User: The target is a WXG100 family type VII secretion target from Eubacteriales.

Target sequence: MAKSNSSGQVNHLDTINFNETILAFNGYIKRYEGIVSSVDQITGQVLARWDGVGHDAFEKDCKQVQLNLKDIAGIMYDLRDALTNAHSEYMKTDNSLSKSFES

Starting antibody Fv, numbered sequentially along each chain: VH: QVQLVQSGAEVKKPGASVKLSCKASGYNFLVFGMHWVRQAPGQSLEWLGWIFPFLGLMQYSQKFQDRVTITRDTSARTSYMELSSLRSGDTAVYFCARDFGEVPIDEDNYWGKGTLVTVSS VL: DIQMTQSPDSLAVSLGERATINCKSSQSLFDSRLNINLVAWYQQKPGQPPKVLIYWNFYRVSGVPDRFSASGSGTDFTLTISSLQAADVAVYYCHQDYTPPDTFGQGTKVEIK

In silico complex, binder last:
Amino acid sequence: MAKSNSSGQVNHLDTINFNETILAFNGYIKRYEGIVSSVDQITGQVLARWDGVGHDAFEKDCKQVQLNLKDIAGIMYDLRDALTNAHSEYMKTDNSLSKSFES
Amino acid sequence: QVQLVQSGAEVKKPGASVKLSCKASGYNFLVFGMHWVRQAPGQSLEWLGWIFPFLGLMQYSQKFQDRVTITRDTSARTSYMELSSLRSGDTAVYFCARDFGEVPIDEDNYWGKGTLVTVSS
Amino acid sequence: DIQMTQSPDSLAVSLGERATINCKSSQSLFDSRLNINLVAWYQQKPGQPPKVLIYWNFYRVSGVPDRFSASGSGTDFTLTISSLQAADVAVYYCHQDYTPPDTFGQGTKVEIK
């Protein structure tokens, strides 16, 4: 149950949890990009040893896979940024209301 | 609680191979990468490589890539590091270390206690 | 490979005084998308594995005393122990995971003067 502070105190619990959520997002993005890098390294090793028909087609497919994985990372960054922007707008509104009550 | 239990000390002659193990418990072995790092006596830490157990994906330091093999057994929740063509400069303590995992990072140390490998003629 | 250079190699500090360890990388370790520096600081006592104190050159691992802090950005990084305790006698390493291979500084031995 949402409890407005009857004494006029501002509840900043959402701000603390929000910062931890952004930190976790950055952690997941870093781990995801590490895995993508490992896939790139392994496929590059396969390509370096490939001595036959299909090399160029496989290389093209690997590059397209990397672009698709990069797009997924972009979505994760976009979601993090959307959360950051929403939090910033929330803090502006909360600060504005607090100043109104001071006057 | 995260634990990494490493195999015992090894004494080897130049030219031999060594295969070290690191048994993991207290977390999902499949979804966290495992690093292998060594430390020669009185020296700094030297990264050998990394494995992501779910897919068996690995990266090796270019310095070691011709001599090091990192593997895992998912049912045993164990990573292995094999170093071939040993020389006296390979004498070191060999550590396994799990990736940091989720952030914020808890107090737990995500390193094994290390395995001493001594290479002597 | 990214070179990590620490200074000094050893440091003697009186109990309760400030200890400062510097680390310089051969290239920037700042990730602009994550908005972090990919630097970690490790403490190692004799006969023990390294223990991470601070990651992303800012965040203390839970349980690490607040006398440990890190600062700097780009290529220049600093670990500070604001009031040295006897338990802080160890070798300290900076570390980067910006690009493989991971690399470590040569270490800084901290002793009580």
């Amino acid at each position: 149950m949402a409890k407005s502070n009857s004494s006029g105190q501002v509840n900043h619990l959402d701000t603390i949890n929000f910062n931890e959520t952004i930190l976790a997002f950055n952690g997941y993005i870093k781990r995801y990009e590490g895995i993508v890098s490992s896939v790139d390294q392994i496929t590059g090793q396969v390509l370096a040893r490939w001595d036959g028909v299909g090399h160029d087609a496989f290389e093209k497919d690997c590059k397209q896979v990397q672009l698709n994985l990069k797009d997924i990372a972009g979505i994760m960054y976009d979601l993090r940024d959307a959360l950051t922007n929403a939090h910033s707008e929330y803090m502006k509104t909360d600060n504005s209301l607090s100043k109104s009550f001071e006057s | 609680q995260v634990q990494l239990v490493q195999s015992g000390a090894e004494v080897k002659k130049p030219g031999a191979s060594v295969k070290l193990s690191c048994k993991a418990s207290g977390y999902n072995f499949l979804v966290f990468g495992m690093h292998w790092v060594r430390q020669a006596p009185g020296q700094s830490l030297e990264w050998l490589g990394w494995i992501f157990p779910f897919l068996g994906l690995m990266q090796y330091s270019q310095k070691f890539q011709d001599r090091v093999t990192i593997t895992r057994d998912t049912s045993a929740r164990t990573s292995y590091m094999e170093l071939s063509s040993l020389r006296s400069g390979d004498t070191a303590v060999y550590f396994c270390a799990r990736d940091f995992g989720e952030v914020p990072i808890d107090e737990d140390n995500y390193w094994g206690k290390g395995t001493l490998v001594t290479v002597s003629s | 490979d990214i070179q990590m250079t620490q200074s000094p190699d050893s440091l003697a500090v009186s109990l309760g005084e400030r200890a400062t360890i510097n680390c310089k990388s051969s290239q920037s370790l700042f990730d602009s998308r994550l908005n972090i520096n990919l630097v970690a600081w490790y403490q190692q006592k004799p006969g023990q594995p390294p223990k991470v104190l601070i990651y992303w050159n800012f965040y203390r691992v839970s349980g690490v005393p607040d006398r440990f802090s890190a600062s700097g950005s780009g290529t220049d990084f600093t670990l500070t122990i604001s009031s040295l305790q006897a338990a802080d006698v160890a070798v300290y390493y900076c570390h980067q995971d910006y690009t493989p291979p991971d690399t470590f500084g040569q270490g800084t031995k901290v002793e009580i003067k």

Model: Every structure and outcome here is a computed prediction, not a laboratory measurement.

User: What does heavy-chain Q59D/V103L with light-chain Y55N do?

Model: The starting antibody has no reliable placement on the target, so the old residues' contacts are unknown. This design is a poorer predicted binder. It cannot be placed either, leaving the drop unexplained.

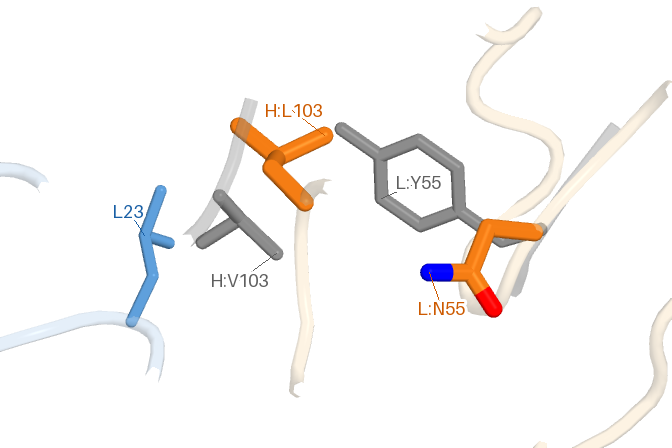
Heavy-chain V103L and light-chain Y55N near target L23, with the old binder overlaid on the new pose, old side chains gray, new ones orange and target residues blue. Throughout, dashed lines are the polar contacts of just the one model drawn; the text counts only contacts that most of the models share.

User: And heavy-chain F32Y/E102R with light-chain L34I?

Model: These residues, in CDR-H1, CDR-H3 and CDR-L1, have no known partners. The design is predicted to bind more weakly than the start, and its position stays uncertain.

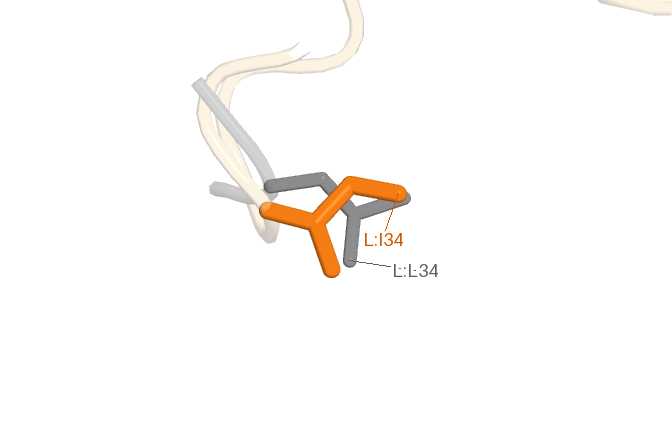
Light-chain L34I, with the old binder overlaid on the new pose and no target residue close enough to draw.

User: What about heavy-chain F52M/V103Y with light-chain L34M?

Model: The old contacts, here from CDR-H2, CDR-H3 and CDR-L1, are again unknown. Predicted binding is weaker than the start's, with no dependable structure to say why.

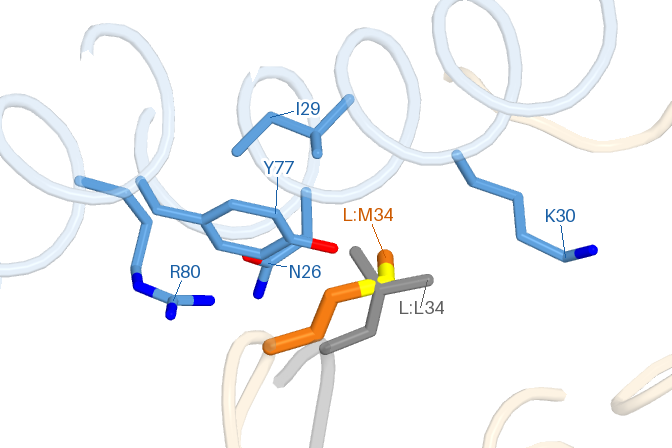
Light-chain L34M near target N26, I29, K30 and Y77.

User: Heavy-chain P104G with light-chain R33I/L34H?

Model: These swaps replace CDR-H3 and CDR-L1 residues with no assigned contacts. The result is a poorer predicted binder without a settled position, so the start remains the best design so far.

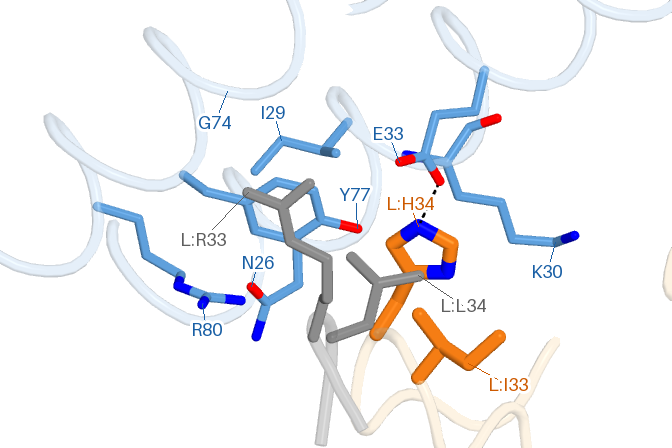
Light-chain R33I/L34H near target N26, K30, Y77 and R80.

User: How does heavy-chain F32H/M58P/V103Y fare?

Model: It changes one residue in each heavy-chain CDR, none with known contacts. It is a better predicted binder and becomes the best design so far. The antibody now docks credibly: heavy-chain Y103 rests on target A24, the heavy-chain P58 backbone hydrogen-bonds to target S38, and heavy-chain H32 grazes target R31. Tyrosine may add surface and proline may stiffen its loop, but no swap can be credited alone.

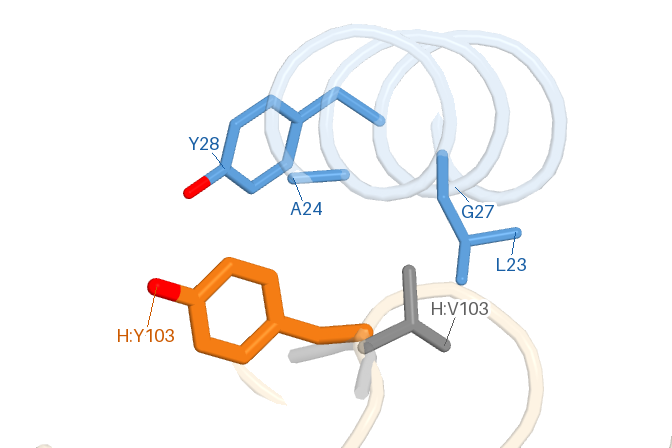
Heavy-chain V103Y near target L23, A24, G27 and Y28.

User: From there, what about heavy-chain H32F/Y103N with light-chain L34V?

Model: Heavy-chain H32 and Y103 meet target R31 and A24, while light-chain L34 nestles among target N26, I29, K30 and Y77. This design is predicted to bind far more weakly. It loses its reliable placement, possibly because two packing side chains shrink at once.

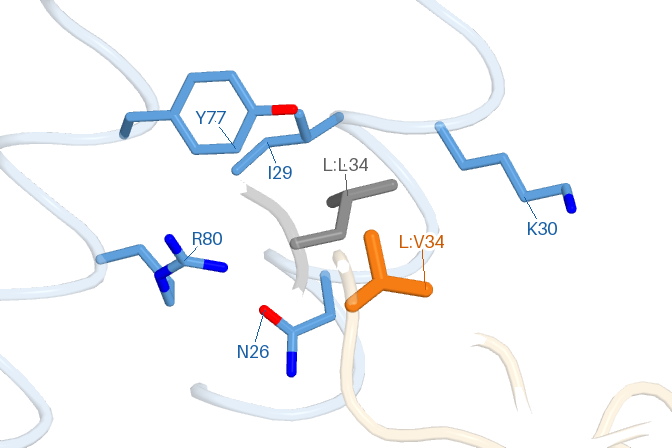
Light-chain L34V near target N26, I29, K30 and Y77.

User: And heavy-chain G33F with light-chain D31N/L38E?

Model: Heavy-chain G33, in CDR-H1, makes no consistent contact. In light-chain CDR-L1, D31 sits near the similarly charged target E33, and L38 leans on target K30. The design is predicted to bind more tightly, and all three swaps carry forward.

Heavy-chain F33 covers target R31, G34 and I35. Light-chain E38 keeps the packing on target K30 and adds a salt bridge, while light-chain N31 brushes target Y77. Target S38 gains hydrogen bonds from heavy-chain W50 and Q59 but loses the one from heavy-chain P58. Heavy-chain W50 also leaves target I35, and light-chain R33 loses its backbone bond to target R80. Added packing and better-matched charges probably outweigh these losses.

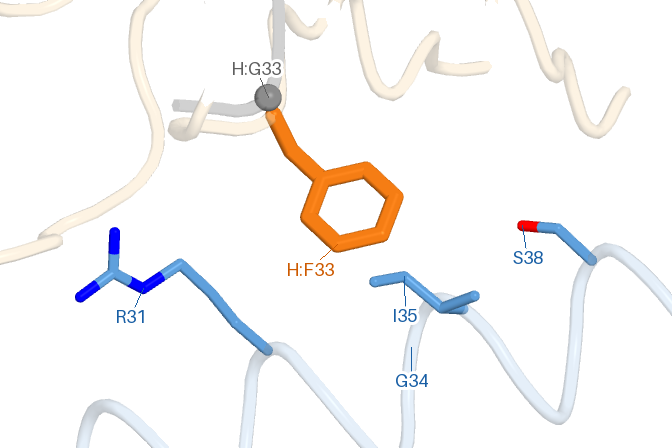
Heavy-chain G33F near target R31, G34, I35 and S38.

User: What happens with heavy-chain F52L/Y103N and light-chain D97P?

Model: Heavy-chain F52 lies against target I35, and heavy-chain Y103 against target L23 and G27. Light-chain D97, in CDR-L3, makes a backbone hydrogen bond to target K30. This is a poorer predicted binder. The target I35 and K30 contacts survive, but heavy-chain N103 only skims target E20 and L23, and light-chain W56 leaves target L23. Losing aromatic surface may cost more than the new contacts elsewhere repay.

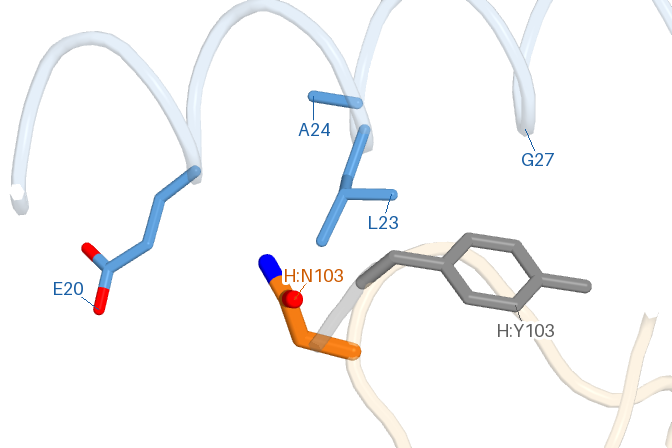
Heavy-chain Y103N near target E20, L23, A24 and G27.

User: Heavy-chain D99I/Y103F with light-chain D97G?

Model: Heavy-chain D99 grazes target R31, and the other two have the contacts just described. Predicted binding is about unchanged, so the swaps are not kept. Heavy-chain I99 has no steady partner, heavy-chain F103 brushes target G27, and light-chain G97 just reaches target K30. The lost contacts may matter little, or the effects may offset one another.

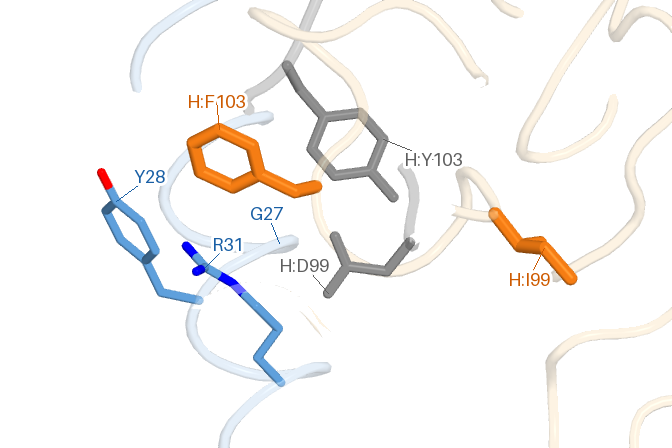
Heavy-chain D99I/Y103F near target G27, Y28 and R31, with the old binder overlaid on the new pose.

User: What about heavy-chain H32F/G101A/Y103F?

Model: Heavy-chain H32 now hydrogen-bonds to target R31, which heavy-chain G101 lightly touches, and heavy-chain Y103 covers target L23 and G27. The design is a comparable predicted binder and is not adopted. Heavy-chain F32 and F103 rest on target R31 and L23 respectively. Heavy-chain A101 meets target G27 and forms a backbone hydrogen bond to target R31, perhaps making up for the histidine's lost bond.

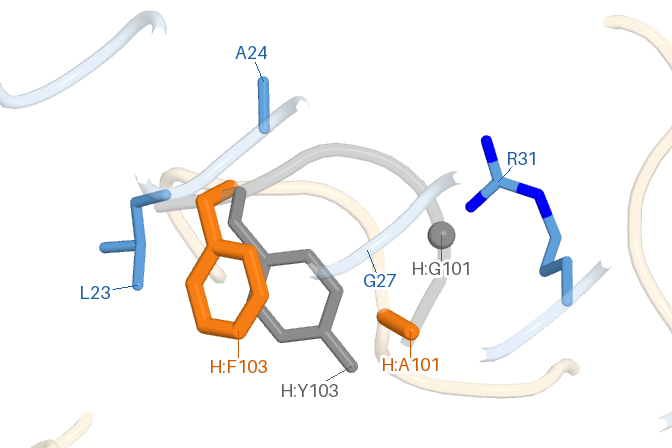
Heavy-chain G101A/Y103F near target L23, A24, G27 and R31.

User: And light-chain L34I/F58Y/P100T?

Model: Light-chain L34 contacts target N26, I29, K30 and Y77, light-chain F58 has no steady partner, and light-chain P100 grazes target S37. The design is predicted to bind more weakly. Light-chain I34 reaches only target N26 and I29, while contacts at the other two positions are unchanged. Isoleucine branches nearer the backbone and may fit this patch less well.

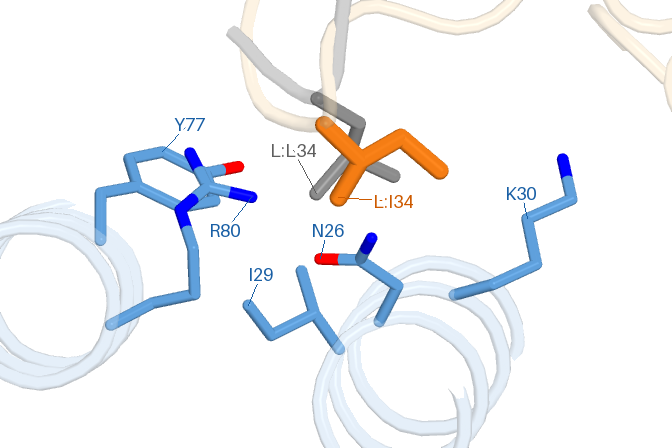
Light-chain L34I near target N26, I29, K30 and Y77.

User: How about heavy-chain Y103F with light-chain L34F/P100G?

Model: The tyrosine covers target L23 and G27, the leucine occupies that same patch, and the proline skims target S37. A poorer predicted binder results. Light-chain F34 keeps leucine's partners, heavy-chain F103 lies on target L23 and A24, and light-chain G100 loses contact. These contacts do not clearly explain the drop, though glycine might loosen CDR-L3.

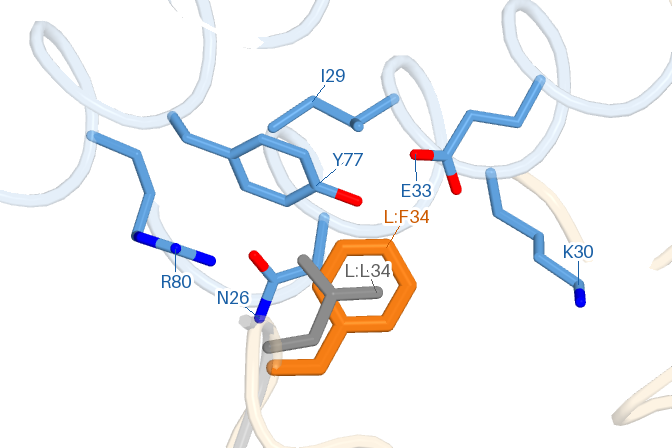
Light-chain L34F near target N26, I29, K30 and Y77.

User: What does heavy-chain F33V do alone?

Model: The phenylalanine spans target R31, G34 and I35. With valine, the antibody is predicted to bind far more weakly. Heavy-chain V33 makes no lasting contact, and heavy-chain L57 leaves target V39, although the light chain gains some contacts. Valine is probably too short to reach the helix.

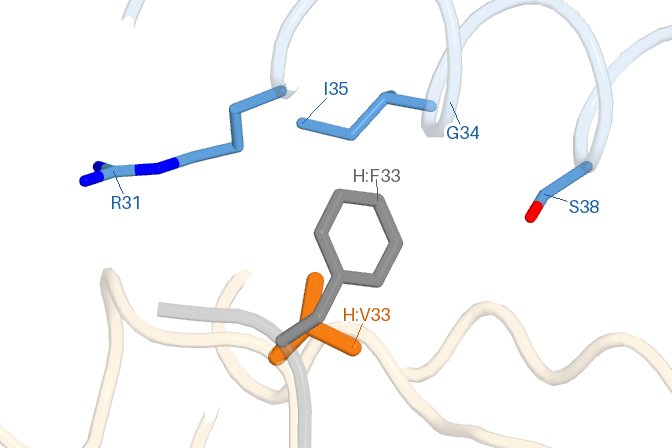
Heavy-chain F33V near target R31, G34, I35 and S38.

User: And heavy-chain F33L?

Model: This replaces the same ring over target R31, G34 and I35. It is a poorer predicted binder than the best design so far, by a smaller margin than valine. Leucine retains only target R31. Since target G34 has no side chain, it likely leaves a hollow that a large, flat ring fills better.

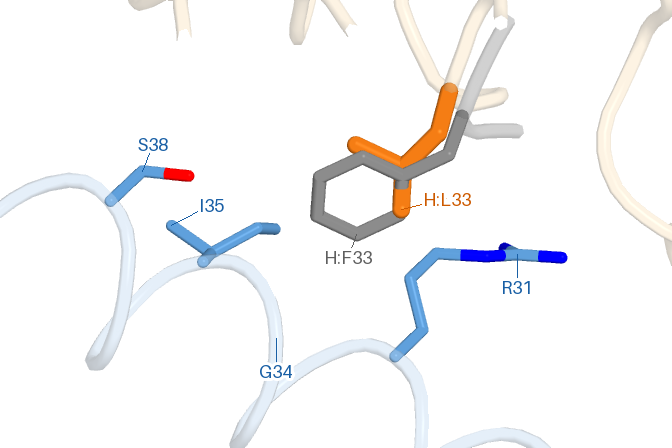
Heavy-chain F33L near target R31, G34, I35 and S38.

User: What about heavy-chain G101F?

Model: This CDR-H3 glycine only brushes target R31. The design is predicted to bind more tightly and becomes the best design so far. Heavy-chain F101 lies across target G27, K30 and R31, with a backbone hydrogen bond to that arginine. Heavy-chain L55 also gains packing against target I35, and light-chain L34 a backbone bond to target N26. The ring probably fills the space above another target glycine, flanked by the hydrocarbon stems of lysine and arginine.

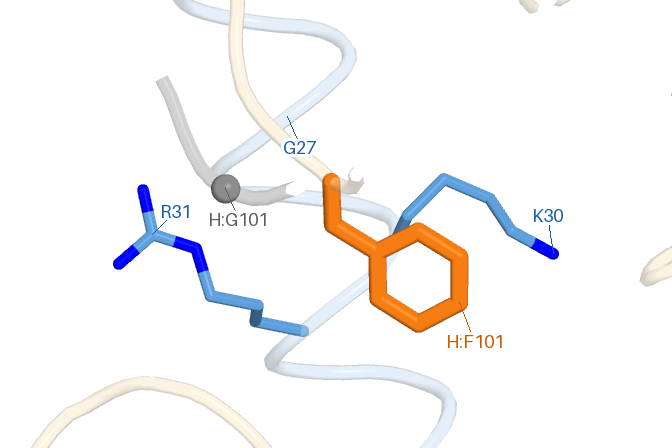
Heavy-chain G101F near target G27, K30 and R31.

User: And heavy-chain L57V with light-chain N31F/W56G?

Model: Heavy-chain L57, in CDR-H2, rests on target S38 and V39. Light-chain N31 grazes target Y77, and light-chain W56, in CDR-L2, covers target N26. This is a far poorer predicted binder. Heavy-chain V57 meets target S38 and I42, and light-chain F31 presses on target Y77, but light-chain G56 has no stable contact. Despite gains elsewhere, heavy-chain H32, L55 and Q65 lose interactions with target R31, I35 and Q45 respectively. Removing the bulky tryptophan may unsettle the interface, though that swap is not isolated.

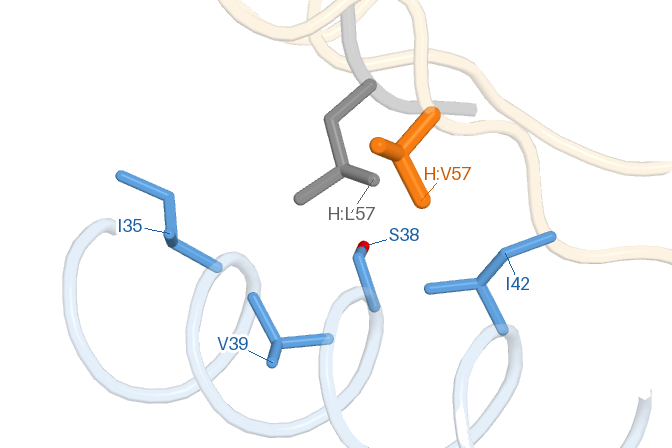
Heavy-chain L57V near target I35, S38, V39 and I42.

User: Which design is best overall?

Model: Heavy-chain F32H/G33F/M58P/G101F/V103Y with light-chain D31N/L38E. It is a far better predicted binder than the start, with moderate confidence in its modelled interface.

Final sequence: VH: QVQLVQSGAEVKKPGASVKLSCKASGYNFLVHFMHWVRQAPGQSLEWLGWIFPFLGLPQYSQKFQDRVTITRDTSARTSYMELSSLRSGDTAVYFCARDFFEYPIDEDNYWGKGTLVTVSS VL: DIQMTQSPDSLAVSLGERATINCKSSQSLFNSRLNINEVAWYQQKPGQPPKVLIYWNFYRVSGVPDRFSASGSGTDFTLTISSLQAADVAVYYCHQDYTPPDTFGQGTKVEIK

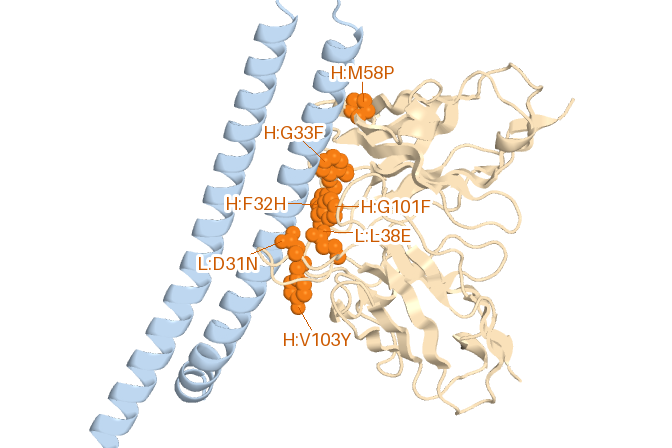
The final complex, with the target pale blue, the binder pale orange and side chains that differ from the start as orange spheres.

User: What does this target want from a binder?

Model: The predictions most clearly favor aromatic rings over its helical glycines: heavy-chain F33 at target G34 and heavy-chain F101 at target G27, both also touching target R31.

Evidence from combined swaps is less direct. It favors an acid at light-chain 38 for target K30, a neutral residue at light-chain 31 near target E33, leucine at light-chain 34, and an aromatic at heavy-chain 103 near target L23. Around these, heavy-chain F52, L55 and L57 give hydrophobic cover to target I35 and V39, while heavy-chain W50 and Q59 hydrogen-bond to target S38.

The predictions disfavor smaller side chains at heavy-chain 33 and, more tentatively, replacing light-chain L34, putting asparagine at heavy-chain 103 or stripping the ring from light-chain W56.